# A nanobody against a Planctomycetia plasmid stabilization protein

The surface covered by the nanobody joined an exposed strand edge to neighbouring helices, where hydrophobic side chains lay among charged ones. It belonged to a plasmid stabilization protein from Planctomycetia. All structures and outcomes here were computed, and none was tested experimentally.

Target sequence: MSYEIKLTRRALDDLDRLAGESRAEIDHLTRRFFEALARLEAMPLSCGLAYEDRLFREEIRHLLFKVHKGRSFRALFSIRGDAVWVLAVRGPGERPIRPEDLDD

Starting nanobody: EVQLQASGGGFVQPGGSLRLSCAASGYSASSYVIGWFRQAPGKEREFVSAIIRFGGGTTYYADSVKGRFTISRDNSKNTVYLQMNSLRAEDTATYYCAPLLSYGPRRASDEAAYWGQGTQVTVSS

Modelled complex:
């Protein structure tokens, strides 16, 4: 029922990139992101398949969350056993991520 | 890049108390979950406590410190604290704070994004 949350360095870097250099915006975006993660701890299967799902070998879902009025941000994740891996964060209007974008 | 600085260590008798501080040098999503770890000479680094900085402020403790240590935060000072009471000789170690990459409903992971310098705690008669 409850899942461990694992954050990739890429997902955290995405948050910092999306907030830019504003301290207030970094705190605000990060707070909204972590508040939304409660759904992944409890009910990750309640989140739908990501637009990117068909590009990956494993099932990829996304958690939509709002930071500002308007379009949502997306946290891309995969369920692996009793853990949820947050792989990337996409801002409103950003293109779907490709598998090679996650290879470092 | 955000740096985390641990401080507040010292010498204390068994049964005594110390408060450690973990001050962050800036702001980043990576510093949202902060953990304390310790390492005694000749031993591996071990998890002590962790806190999620915002929301309900969920806290985690290793079994060996539950009831004796309390983790807390002061977000206005960008600082996390570890209050250590009823100290024992086995608490002697270098203590480190670090950003964590994983957490769960029952425990925090012992995986840190990076390590800074630690602060020495010595509990001796």

Residues are numbered sequentially along each chain, not by an antibody scheme, and every mutation is in the nanobody. At the start, CDR3 ran along the target strand, pairing its backbone with I5 and L7. CDR1 lay across the target's helical residues, including L12, D16 and F34, while CDR2 reached target R31.

## Design 1: S102G/G104Y

In CDR3, S102 hydrogen-bonded to target E4 and rested against K6, while G104 only grazed target Y3 and E4. With S102G/G104Y, the modelled interface deteriorated sharply, and no reliable binding mode emerged. Losing the hydroxyl, or crowding the strand with a tyrosine, may have disturbed the backbone pairing.

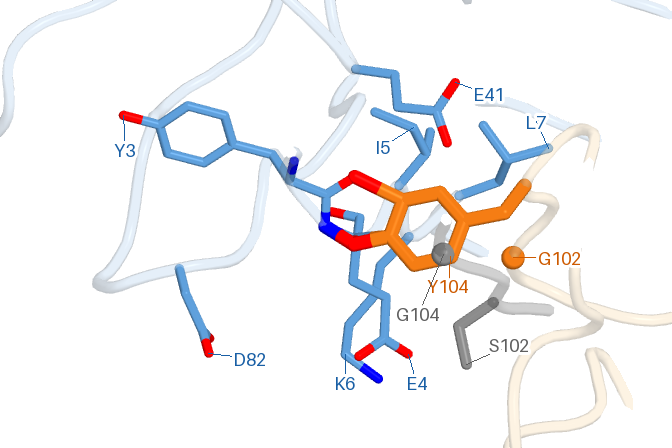
S102G/G104Y near target E4, I5 and K6, with old side chains gray, new ones orange and target residues blue. Each close-up shows one of several predicted models, with close polar atoms joined by dashes; some don't hold up in repeat predictions, and the text doesn't count them.

## Design 2: A29D/Y32I

A29 of CDR1 nestled against target L12 and L15, its backbone bonded to D16, and Y32 lay on target T30 and F34. A29D/Y32I was expected to reduce affinity greatly. The nanobody could not be placed with confidence. An aspartate between leucines and beside another acid was a plausible cause, although Y32I could also have contributed.

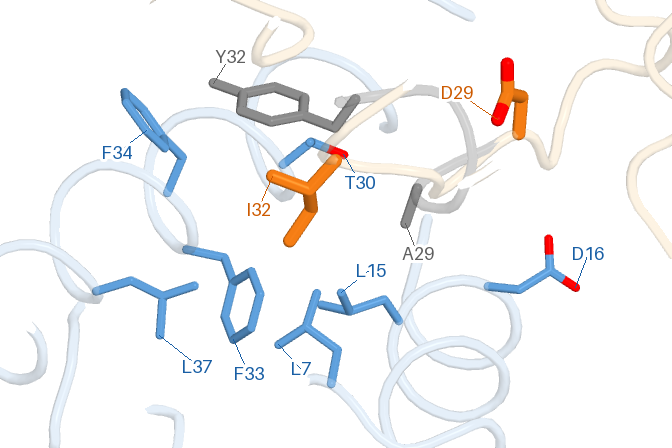
A29D/Y32I beside target L15, D16, T30 and F34.

## Design 3: Y27V/S102V

Y27V removed the CDR1 ring that leaned on target R23, and S102V removed the hydroxyl bonded to target E4. The pair was predicted to destabilize the complex severely, leaving its arrangement uncertain. Valine could offer neither a flat face to the arginine nor a hydrogen bond to the glutamate, and either loss might have mattered.

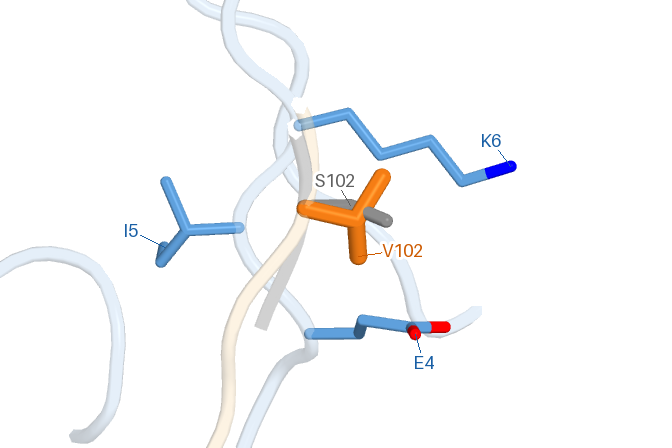
S102V beside target E4, I5 and K6.

## Design 4: S30P/R53Y

S30 of CDR1 brushed target L12, and R53 of CDR2 had no persistent partner. Predicted affinity decreased steeply with S30P/R53Y, and no dependable pose was found. Proline restricts the backbone and lacks an amide hydrogen, so it may have distorted CDR1 next to the A29 contacts.

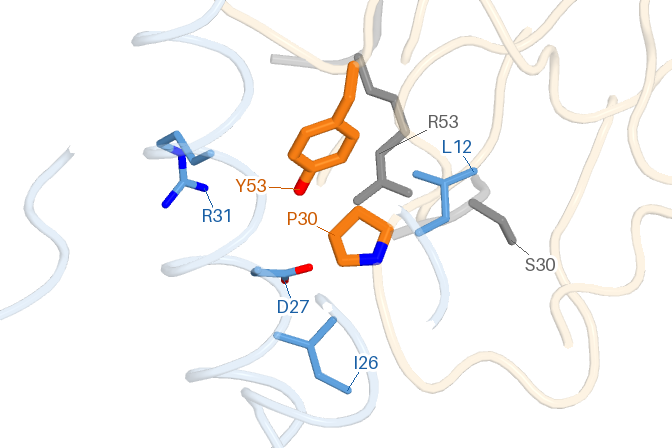
S30P/R53Y, superimposed on the earlier design's pose, near target L12, D27 and R31.

## Design 5: Y27F/L101M

Y27F took the hydroxyl from the ring on target R23, and L101M altered a CDR3 residue whose backbone paired with target L7. This design was predicted to bind far more weakly and had no well-defined placement. The starting contacts did not explain so large an effect from such conservative mutations.

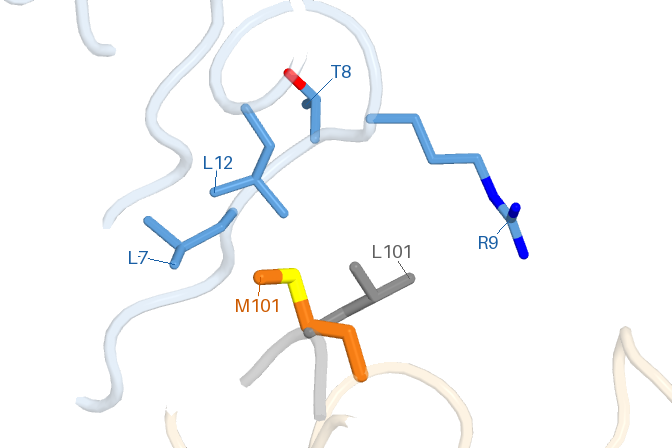
L101M, superimposed on the earlier design's pose, near target L7, T8 and R9.

## Design 6: R53Y/D110N

Neither R53 in CDR2 nor D110 in CDR3 touched the target consistently. With R53Y/D110N the modelled interface improved, and this became the best design so far. The new residues also lacked stable contacts, so any benefit was presumably indirect, perhaps through loop shape. The tolerance of Y53 here pointed to proline as the likelier problem in design 4.

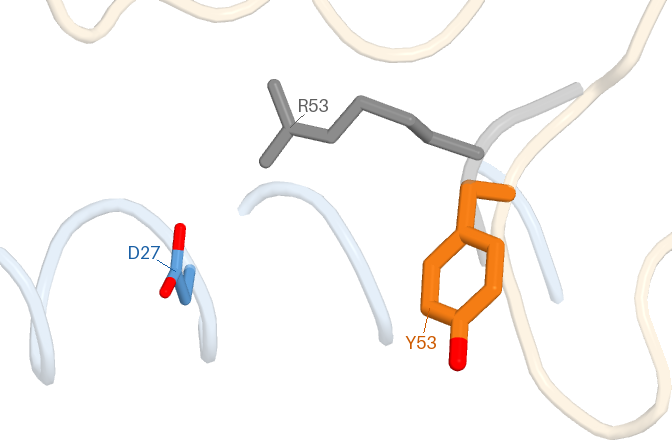
R53Y near target D27.

## Design 7: T58R/R107T

T58 in CDR2 had no regular partner, and R107 in CDR3 just reached target E4. T58R/R107T was expected to enhance affinity, and both mutations were carried forward.

R58 formed a salt bridge with target E41, while T107 made no lasting contact. Nanobody F54 spread onto target D27 and T30, and S102 bonded to target K6, although Y32 left target F34 and CDR3 lost backbone bonds to E4. The new charge pair at the edge of the site was the likeliest benefit, but it was not tested alone.

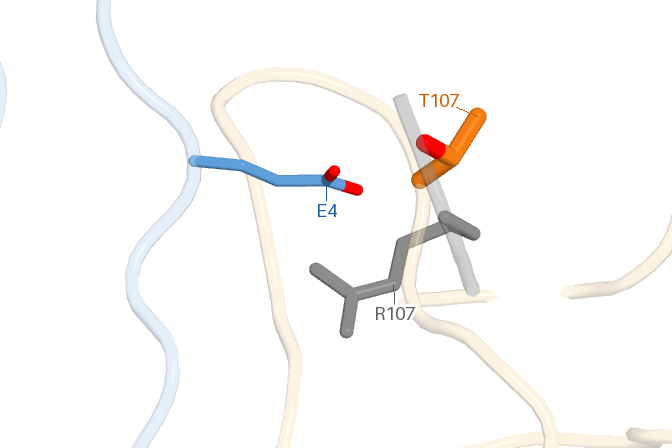
R107T beside target E4.

## Design 8: Y32A/E111P

Y32 now covered target D27 and T30, and E111 of CDR3 formed a salt bridge with target K6. Y32A/E111P was predicted to destabilize the complex relative to design 7. A32 touched target F34 instead, P111 lost the bridge, and nanobody Y103 slipped off target L7. Giving up both helix coverage and a charge pair probably outweighed the small new contacts in CDR1.

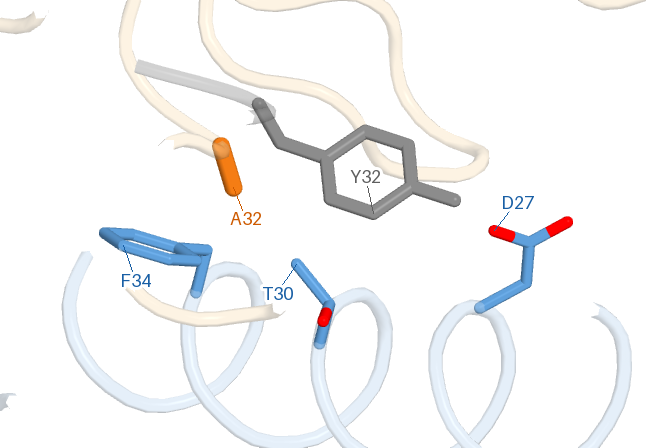
Y32A among target D27, T30 and F34.

## Design 9: S28G/P105V

S28 in CDR1 lightly touched target D16 and I26, and P105 in CDR3 sat against target S2. After S28G/P105V, predicted affinity decreased markedly. G28 and V105 made only glancing contacts, and nanobody F54 left target F34. Introducing glycine and removing proline both add backbone freedom, which may have loosened the loops.

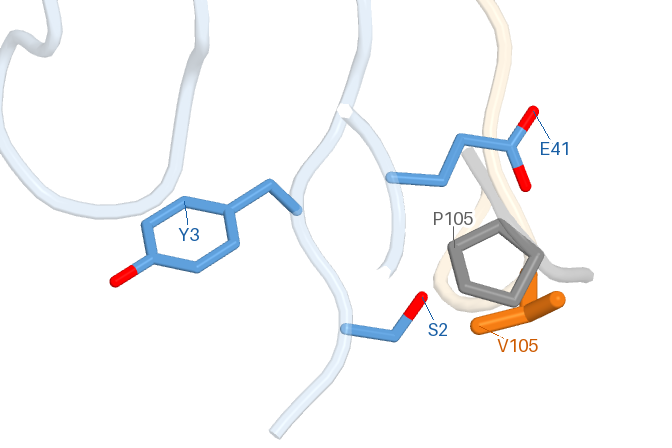
P105V near target S2, Y3 and E41.

## Design 10: I52K/Y103W

I52 of CDR2 contacted target F34, while Y103 paired with the backbone of target I5 and packed against I5 and L7. The I52K/Y103W design was predicted to bind more weakly.

Yet K52 formed a salt bridge with target E41, and W103 kept the strand contacts, reached target F34 and L37, and bonded to E41. These gains did not explain the outcome. Possibly lysine was costly beside a hydrophobic patch, especially with nanobody R58 already serving the same glutamate.

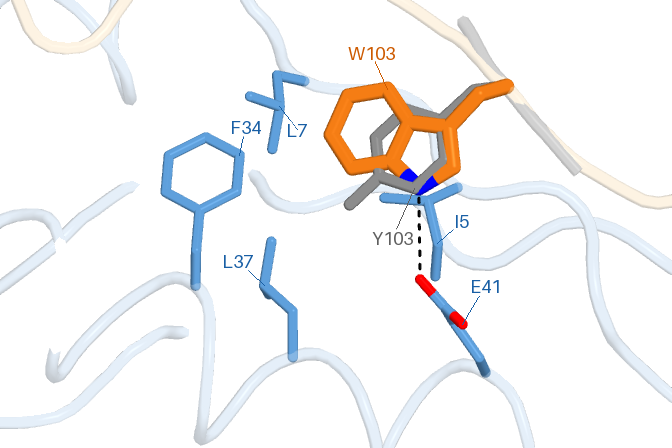
Y103W among target I5, L7, F34, L37 and E41.

## Design 11: Y27A/Y32S

Y27A/Y32S removed the CDR1 rings lying on target R23 and on target D27 and T30. The modelled interface deteriorated. A27 touched target R23 and I26, S32 touched F34, and CDR1 gained bonds to D16, but nanobody Y103 again lost target L7. As in design 8, a short residue at position 32 seemed unable to cover target D27 and T30.

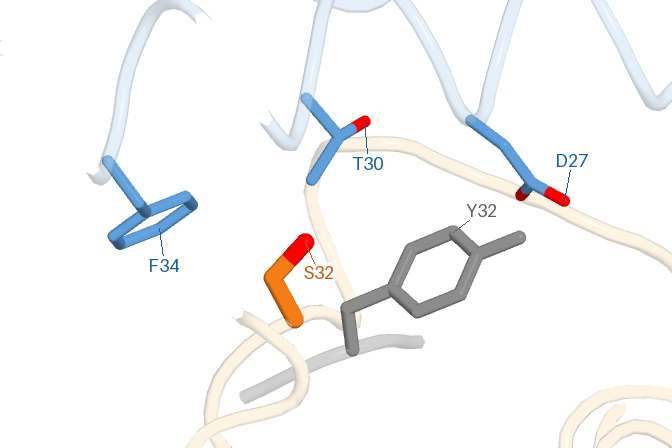
Y32S among target D27, T30 and F34.

## Design 12: S28V/Y32I

S28 skimmed target D16 and I26, and Y32 rested on target D27 and T30. Placing branched hydrophobic residues at both, S28V/Y32I, was expected to reduce affinity substantially. V28 gained nothing, while I32 settled against target F33 and F34. Nanobody V33 lost target F34, and Y103 lost L7. Isoleucine, also present in design 2, may have displaced its neighbours from the hydrophobic patch.

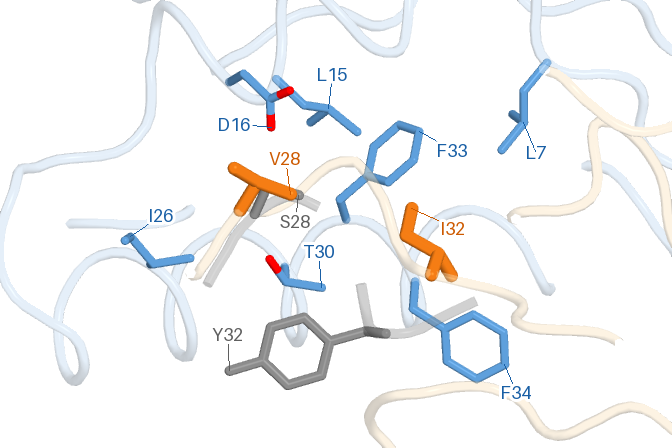
S28V/Y32I near target D16, I26, F33 and F34.

## Design 13: S28N/E111D

S28N enlarged the serine near target D16 and I26, and E111D shortened the acid paired with target K6. Predicted affinity decreased. N28 remained peripheral and D111 kept the salt bridge, but nanobody F54 lost target T30 and Y103 lost L7. The shorter acid may have pulled CDR3 out of position, though the mutated residues' own contacts gave no clear explanation.

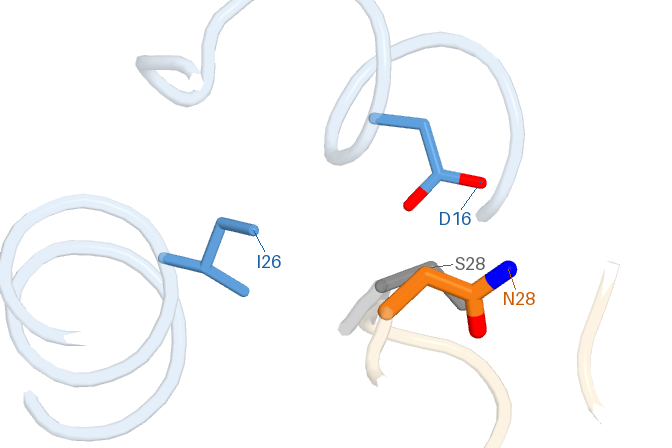
S28N beside target D16 and I26.

## Design 14: S28K/A113R

S28 lay at the margin of target D16 and I26, and A113 of CDR3 made slight contact with target R9. S28K/A113R was predicted to destabilize the complex. K28 lay against target D16 without forming a salt bridge. R113 reached target L12 and paired with D13, but also approached R9, where repulsion may have cancelled the gain.

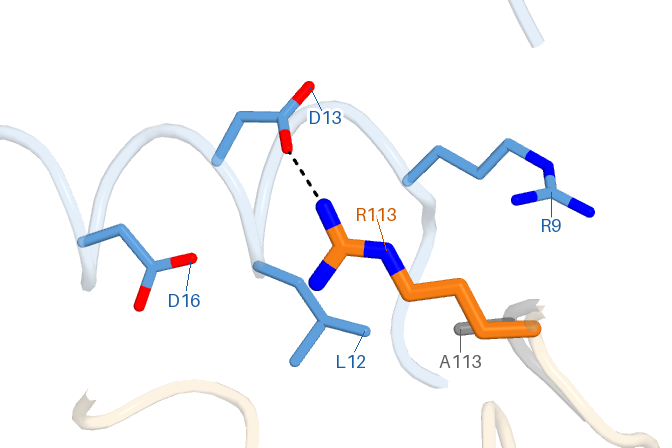
A113R among target R9, L12, D13 and D16.

## Design 15: Y27I/F54L

Y27 leaned on target R23, and F54 of CDR2 spanned target D27, T30, R31 and F34. With Y27I/F54L, the nanobody was predicted to bind more weakly. I27 touched target R23 and I26, whereas L54 had no sustained contact. Loss of that broad packing, with nothing equivalent in its place, was a likely cost, though Y27I may have shared the blame.

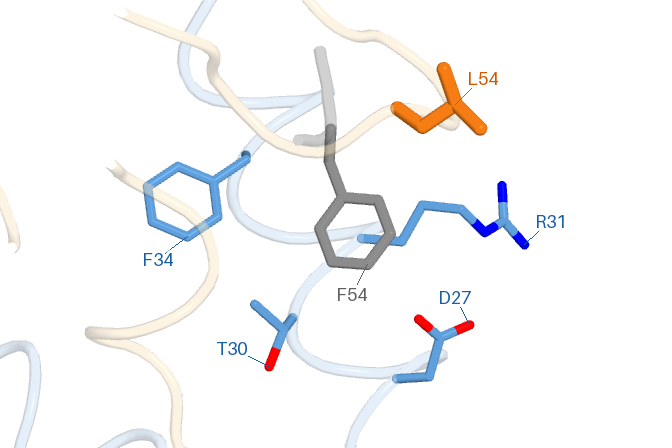
F54L near target D27, T30, R31 and F34.

## Design 16: Y32K/F54G

Y32 and F54 both lay on target D27 and T30, with F54 extending to R31 and F34. Y32K/F54G was predicted to stabilize the complex, replacing design 7 as the best design so far.

K32 formed a salt bridge with target D27 and packed along T30 and F34. G54 hardly touched the target, but nanobody Y53 moved onto target D27 and T30. Lysine apparently suited this mixed surface by combining a hydrocarbon stem with a charged tip. Glycine, unlike leucine, may have made room for Y53, although neither mutation was tested separately.

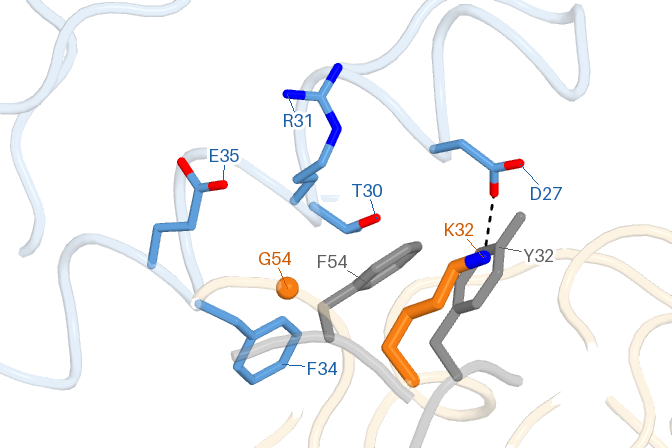
Y32K/F54G among target D27, T30, R31 and F34.

## Design 17: S30Y/S102W

S30 only brushed target L12, and S102 rested against target K6. Predicted affinity increased with S30Y/S102W, and both mutations were kept.

Y30 packed on target L12 and D13, hydrogen-bonding to D13 and the backbone of R9. W102 bonded to target E4 and covered E4, K6, A83 and W85. Each aromatic residue seemed to fill unused surface while supplying a polar group. Unlike glycine or valine at position 102, tryptophan could still donate a side-chain hydrogen bond.

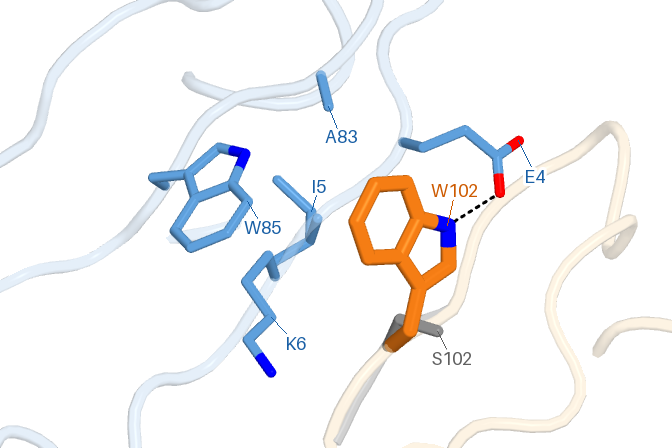
S102W among target E4, K6, A83 and W85.

## The resulting complex

Design 17 was the best overall, with a confidently modelled interface and a predicted affinity far above that of the starting nanobody. It carried S30Y/Y32K/R53Y/F54G/T58R/S102W/R107T/D110N.

Final sequence: EVQLQASGGGFVQPGGSLRLSCAASGYSAYSKVIGWFRQAPGKEREFVSAIIYGGGGRTYYADSVKGRFTISRDNSKNTVYLQMNSLRAEDTATYYCAPLLWYGPRTASNEAAYWGQGTQVTVSS

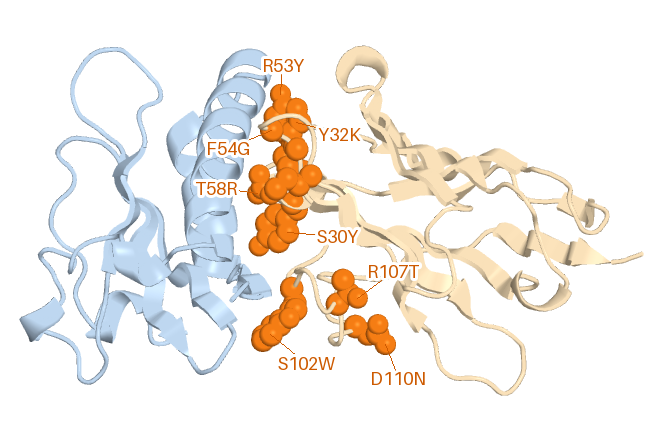
The whole final complex, with the target pale blue, the nanobody pale orange and side chains differing from the start as orange spheres.

## What this target wants from a binder

Along the target strand, the predictions favored backbone pairing from nanobody L101 and Y103 to L7 and I5. Beside it, they favored a large aromatic hydrogen-bond donor at position 102 and a glutamate at 111 facing target K6. Nanobody R106 added salt bridges to target E4 and D82.

On the helices, they favored a small A29 against target L12 and L15, a tyrosine at 30 reaching D13, and hydrophobic V33 and I52 against F34. Positive charge was favored where it met an accessible acid, as with K32 at target D27 and R58 at E41. Glycine was acceptable at 54 when Y53 covered the helix. Every design replacing nanobody Y27 or S28 fared worse, which argued for keeping both.

The predictions disfavored designs with an acid at 29, proline at 30, short or branched residues at 32, glycine or valine at 102, lysine at 52, or arginine beside target R9. Because mutations came in pairs, these preferences remained inferences, and added contacts alone did not guarantee higher predicted affinity.